Interviewer: The target is a transcriptional regulator with an XRE-family HTH domain, from Mucilaginibacter sp. SG538B.

Its sequence: MGARKKAKPVTETEKEYFKRMGARLKFYRLLRGYTNYEAFANEFDFPRSTYGKYERGANITLLTLNRILKALEVEYDEFHSGLNSDSSD

The starting minibinder: QNEIERIMREFRRILRRLRSRRLRRRIRKFIRRIEEEAKKITSEKELEELIEELREMLEAAEEFAAASQ

Predicted complex (target, then binder):
């Protein structure tokens, strides 16, 4: 068990990144045909309220993200394409 | 009505700029499904819900297209 460190404050750029990730999760969920996020979470055994937070931009662990991407049938590289770029044009 | 058609045109524009063939195929299947579902909608409330969902999807798709330069 490692020593616990205080989390650094989340910057505005980091908040925008998490929001983009959440929006992508929603996008792929809808593409998969689940119009209700609670139905999706229940089908794939994610806690409903926690999954809802991820779509709204909550921080997500890499392990949890990988599990969600498998349920969405999305490749890791496809999902992350362009998340690190802020070029809107 | 016309709003769905406008949104579908925007999806088709985005589709041509995406590099991922898998994503393009998924979006084409999505477009076909929406066009079929729209024919079945008789409720104004259901139609507005569909339009709002499509707008959210369009925003996410535009983000993908911008990143896929």
């Amino acid at each position: 068990m490692g020593a616990r460190k205080k989390a650094k404050p989340v910057t505005e750029t980091e908040k925008e990144y998490f929001k983009r990730m959440g929006a992508r999760l929603k996008f792929y969920r809808l593409l998969r045909g689940y119009t209700n996020y609670e139905a999706f979470a229940n089908e794939f055994d994610f806690p409903r309220s926690t999954y809802g937070k991820y779509e709204r931009g909550a921080n997500i662990t890499l392990l949890t993200l990988n599990r969600i991407l498998k349920a969405l049938e999305v490749e890791y590289d496809e999902f992350h394409s362009g998340l690190n770029s802020d070029s809107s044009d | 009505q016309n709003e769905i058609e406008r949104i579908m045109r925007e999806f088709r524009r985005i589709l041509r700029r995406l590099r991922s063939r898998r994503l393009r195929r998924r979006i084409r299947k999505f477009i076909r499904r929406i066009e079929e579902e729209a024919k079945k909608i008789t409720s104004e409330k259901e139609l507005e819900e569909l339009i709002e969902e499509l707008r959210e999807m369009l925003e996410a798709a535009e983000e993908f297209a911008a990143a896929s330069q």

Designer: Every structure and outcome here is computed by a prediction model, not measured in an assay.

Interviewer: Would I51T with F64D be expected to raise or lower binding?

Designer: Lower it, most likely. The binder's F64 rests against the target's R24, F27 and Y28, while I51 has no steady contact. The variant cannot be placed confidently. A charge may suit that aromatic patch poorly. The starting sequence remains the working design.

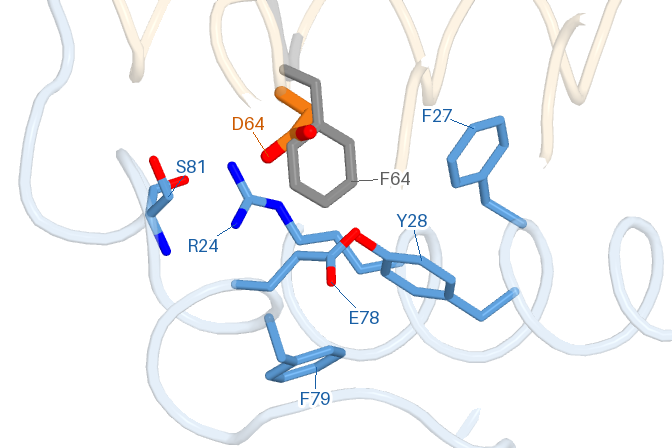
F64D overlaid on the earlier pose, with the old side chain gray, the new one orange, and target residues including R24, F27 and Y28 blue. These views use one predicted model apiece and draw its polar contacts as dashes; the text follows the consensus of the predictions, so the two can differ.

Interviewer: True or false: M57Y with F64Y would cost some binding.

Designer: True, a loss is predicted, and no reliable pose emerges. The binder's M57 lies against the target's F27, L30 and L31. Tyrosine may be too bulky there, or its hydroxyl unwelcome at 64.

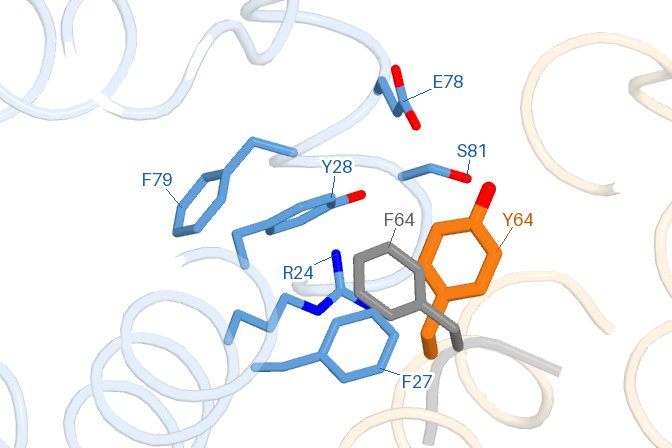
F64Y overlaid on the earlier pose, near target R24, F27 and Y28.

Interviewer: Would F30Y with M57V be a step backward?

Designer: No, a large predicted step forward. The binder's Y30 reaches target L30 as well as L31, while V57 keeps target F27 and L30 but gives up L31. Elsewhere, binder R26 meets target Y28, E53 gains a hydrogen bond to target T35, and I27 leaves target F27. The helices may settle better, though neither mutation can take sole credit. This becomes the working design.

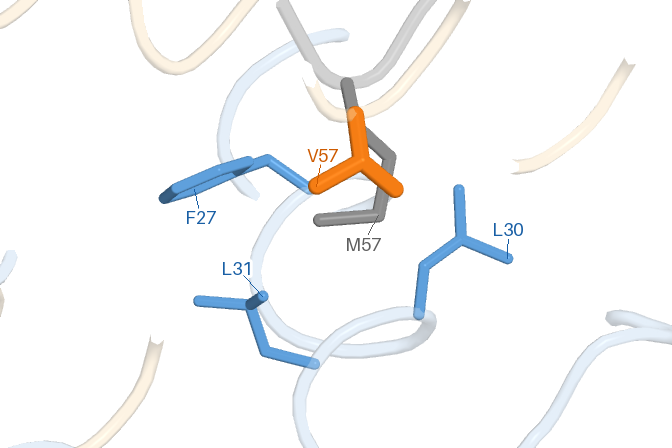
M57V beside target F27, L30 and L31.

Interviewer: Any binding benefit from R33N with E53M?

Designer: None, it's a predicted liability. Asparagine loses arginine's light touch on target L30 and G33. Methionine lies against target L30 and T35 but lacks glutamate's hydrogen bond to T35, which may be the cost.

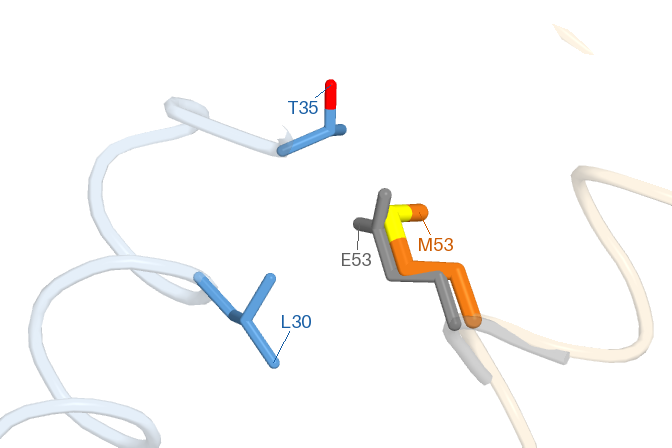
E53M beside target L30 and T35.

Interviewer: What is the net effect of A60D with A61F?

Designer: A large predicted loss. Both new side chains press on target F27, which A60 already contacts and A61 only grazes, and binder E53 loses its bond to target T35. Charge against the ring, or crowding, could be responsible.

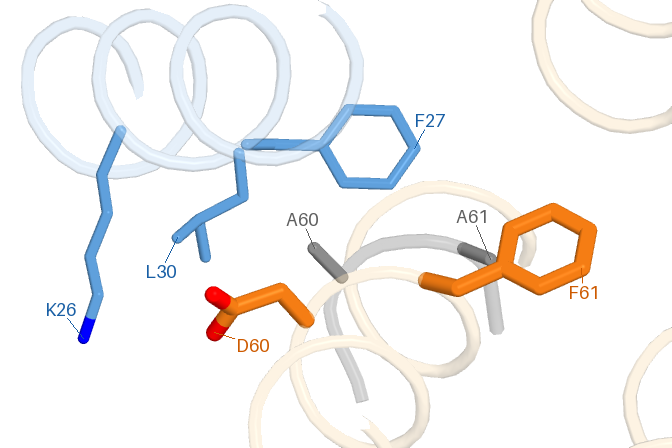
A60D and A61F near target K26, F27 and L30.

Interviewer: Would V57M with A60W raise or lower binding?

Designer: Neither; predicted binding stays about level. Methionine regains target L31, and tryptophan extends beyond target F27 to A23 and K26, but binder E53's bond to target T35 disappears. These changes may cancel out. The working design keeps V57 and A60.

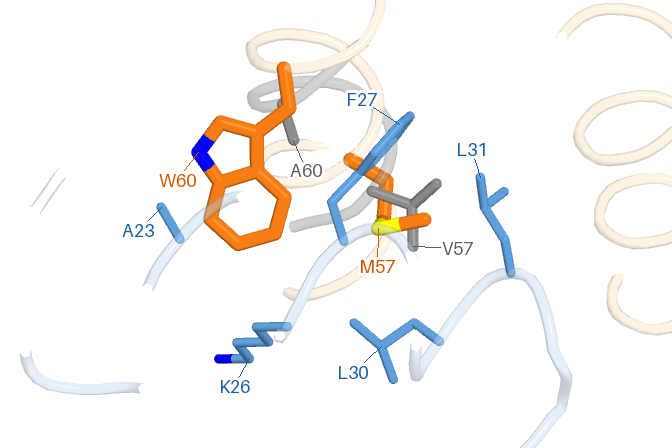
V57M and A60W with target A23, K26, F27, L30 and L31.

Interviewer: True or false: R33Q with E53D would cost binding.

Designer: True, as modelled. Glutamine, like arginine, only brushes the target. Aspartate keeps glutamate's charge but merely skims target L30 and T35, so it may be too short to hold the hydrogen bond.

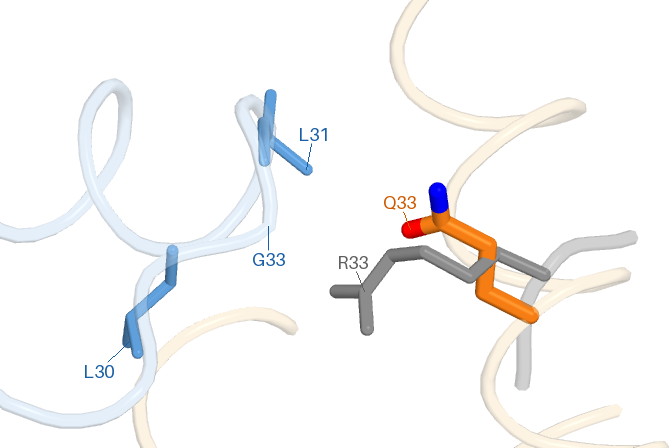
R33Q near target L30, L31 and G33.

Interviewer: Would L23W with F64Y be a step backward?

Designer: Yes, predicted binding worsens sharply. The binder's L23 and F64 both lean on target F27. Enlarging both may overcrowd that spot, but the variant's placement is too uncertain to tell.

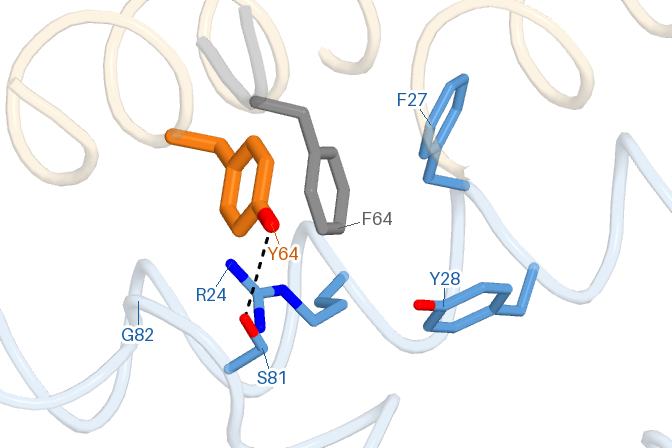
F64Y beside target R24, F27 and Y28.

Interviewer: Any benefit from Y30F with E53Q?

Designer: None, the prediction is weaker binding. Phenylalanine keeps tyrosine's contacts with target L30 and L31. Glutamine touches target T35 but loses the hydrogen bond and the packing on target L30. That points toward position 53, without excluding a role for the missing hydroxyl.

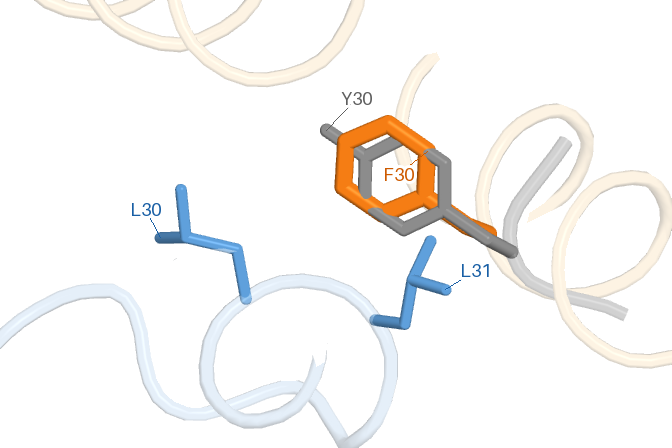
Y30F against target L30 and L31.

Interviewer: What is the net effect of R26N with Y30S?

Designer: A heavy computed loss, with no dependable pose. The binder's R26 lies along target Y28 and V74, hydrogen-bonds to the E73 backbone and forms a salt bridge with E78. Short, neutral asparagine probably cannot do all that, and serine offers the target's leucines little surface.

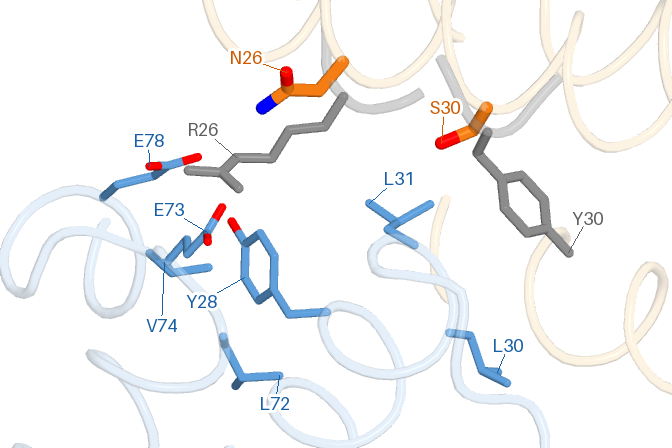
R26N and Y30S overlaid on the earlier pose, near target Y28, L30, L31, E73 and E78.

Interviewer: Would Y30L with R33T raise or lower binding?

Designer: Lower it greatly, the model predicts, leaving the pose unresolved. Leucine may cover target L30 and L31 less well than a ring does, and threonine is less suited to a helix than arginine.

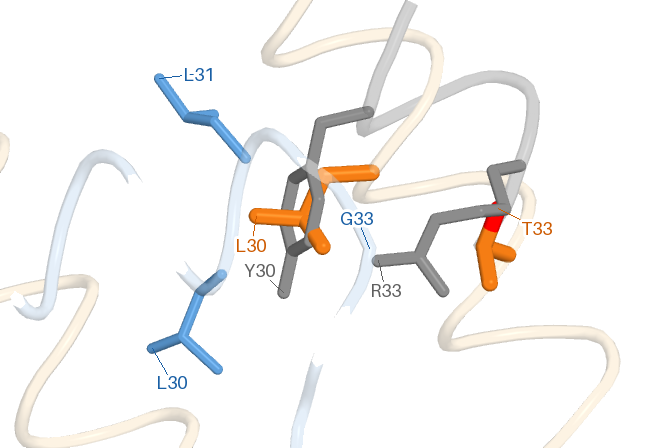
Y30L and R33T near target L30, L31 and G33.

Interviewer: True or false: R33P with V57A would cost binding.

Designer: True, the expected loss is large. Proline makes no lasting contact and may disrupt the binder's second helix. Alanine hardly reaches target F27 and L30, where valine sits snugly. Binder L23 and I27 gain packing, but E53's bond to target T35 goes.

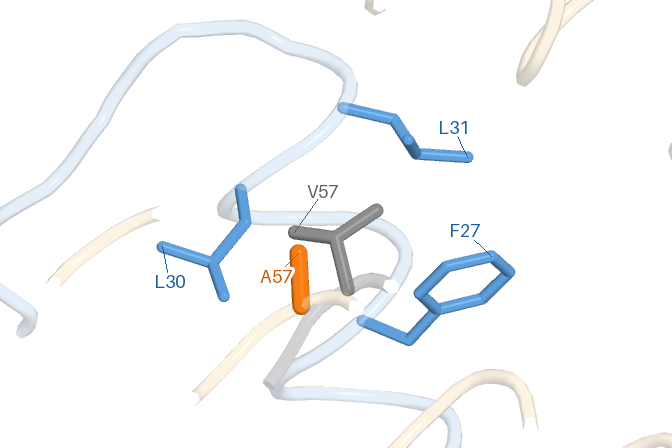
V57A beside target F27, L30 and L31.

Interviewer: Would I27P with A61V be a step backward?

Designer: Yes, a big one in the prediction, with no trustworthy pose. The binder's I27 rests on target L31 from within a helix, where proline would remove a backbone hydrogen bond. Valine at 61 might also crowd target F27.

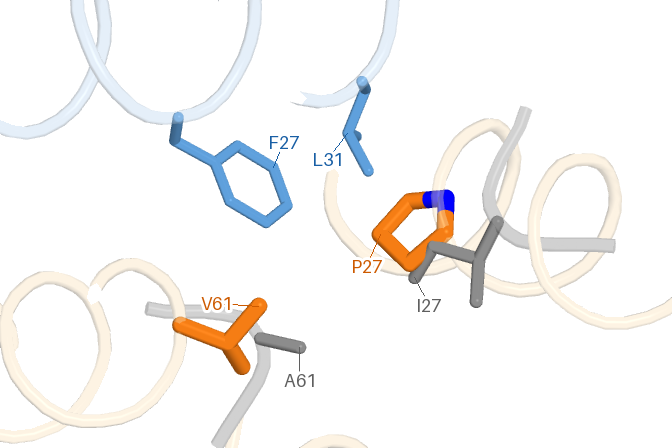
I27P and A61V near target F27 and L31.

Interviewer: Any benefit from R26F with A60D?

Designer: None, it's a serious predicted liability. Phenylalanine contacts target Y28, R32 and V74 but forfeits the bonds to E73 and E78. Aspartate again puts a charge against target F27. Either could hurt.

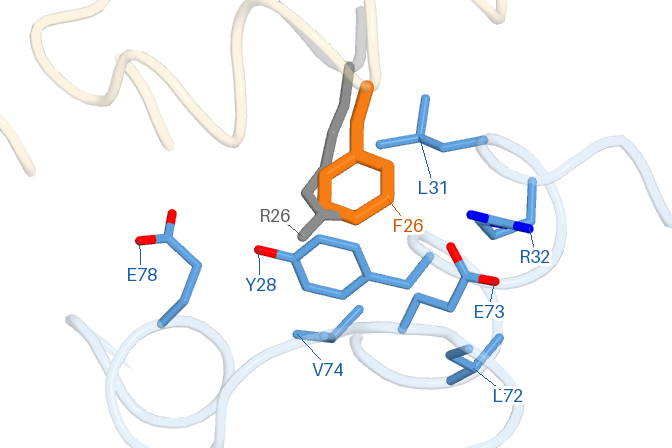
R26F among target Y28, R32, E73, V74 and E78.

Interviewer: What is the net effect of E53I with F64D?

Designer: A steep predicted loss. Aspartate forms a salt bridge with target R24 but leaves Y28, and isoleucine's side chain cannot hydrogen-bond to target T35. Despite some new packing elsewhere, binder Y30 slips off target L30, and V57 off target F27. The new charge pair apparently cannot compensate.

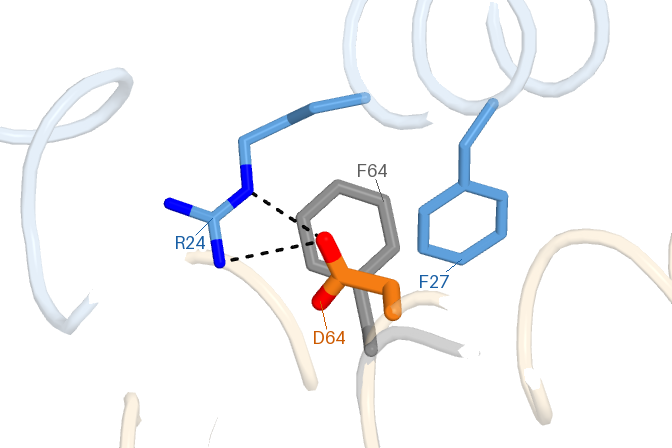
F64D beside target R24 and F27, with the old binder overlaid on the new pose.

Interviewer: Would Y30L with E53D raise or lower binding?

Designer: It is expected to fall a long way. No pose is convincing, so I can only infer that the smaller side chains weaken the binder's hold on target L30, L31 and T35.

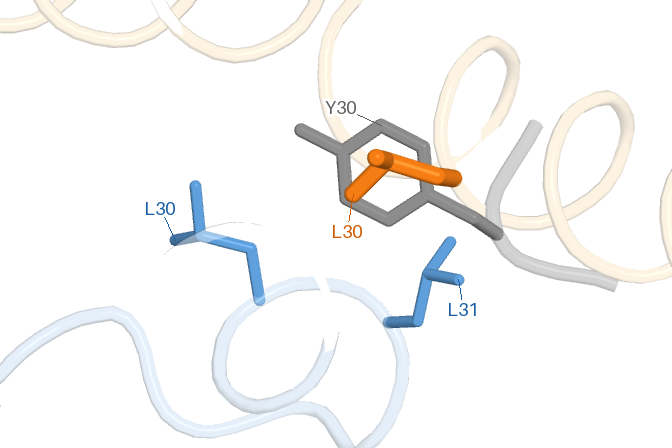
Y30L beside target L30 and L31.

Interviewer: True or false: R26K with F64I would cost binding.

Designer: False, it gains predicted binding. Lysine drops target V74 but keeps Y28, the E73 backbone bond and the E78 salt bridge. Isoleucine holds target R24 and F27 while leaving Y28, which binder L23 picks up, and binder A67 meets target G82. The fit may improve overall, though this round cannot separate the mutations. Both join the working design.

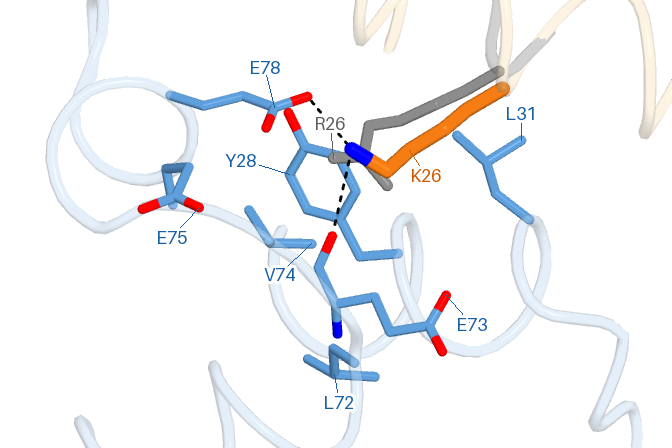
R26K among target Y28, E73, V74 and E78.

Interviewer: Which design is best overall?

Designer: The one carrying R26K, F30Y, M57V and F64I, which has a confidently modelled interface and is predicted to bind far better than the start.

Its sequence: QNEIERIMREFRRILRRLRSRRLRRKIRKYIRRIEEEAKKITSEKELEELIEELREVLEAAEEIAAASQ

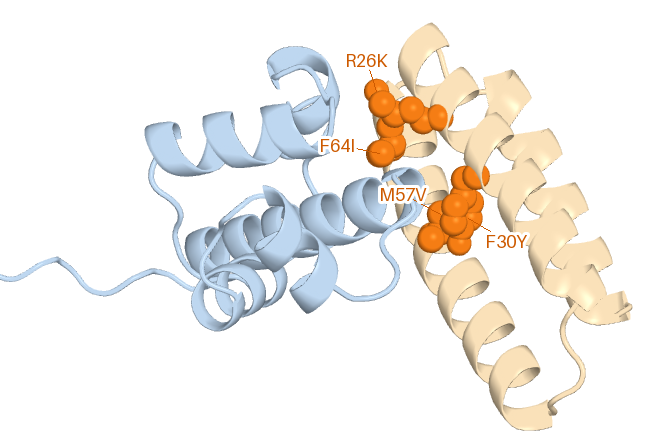
The final complex, with the target pale blue, the binder pale orange, and R26K, F30Y, M57V and F64I as orange spheres.

Interviewer: What does this target want from a binder?

Designer: The predictions favor hydrophobic cover over the target's F27, Y28, L30 and L31. The binder supplies it with L23, I27, an aromatic ring at 30, and nonpolar side chains such as valine at 57 and isoleucine at 64. Alanine suits 60 and 61, though tryptophan at 60 is tolerated alongside M57.

Around that patch, they favor a long, positive side chain at binder position 26, reaching target E73 and E78, and glutamate at 53 for target T35. In the best design, binder R33 also bonds to the backbone of target L30 and L31, while binder R22 and E56 form salt bridges with target D77 and K26, respectively.

They disfavor aspartate at binder positions 60 and 64, tyrosine at 64, proline in the second helix, and losing the ring at 30 or the charge at 26. Because the mutations come in pairs, each of these preferences remains an inference.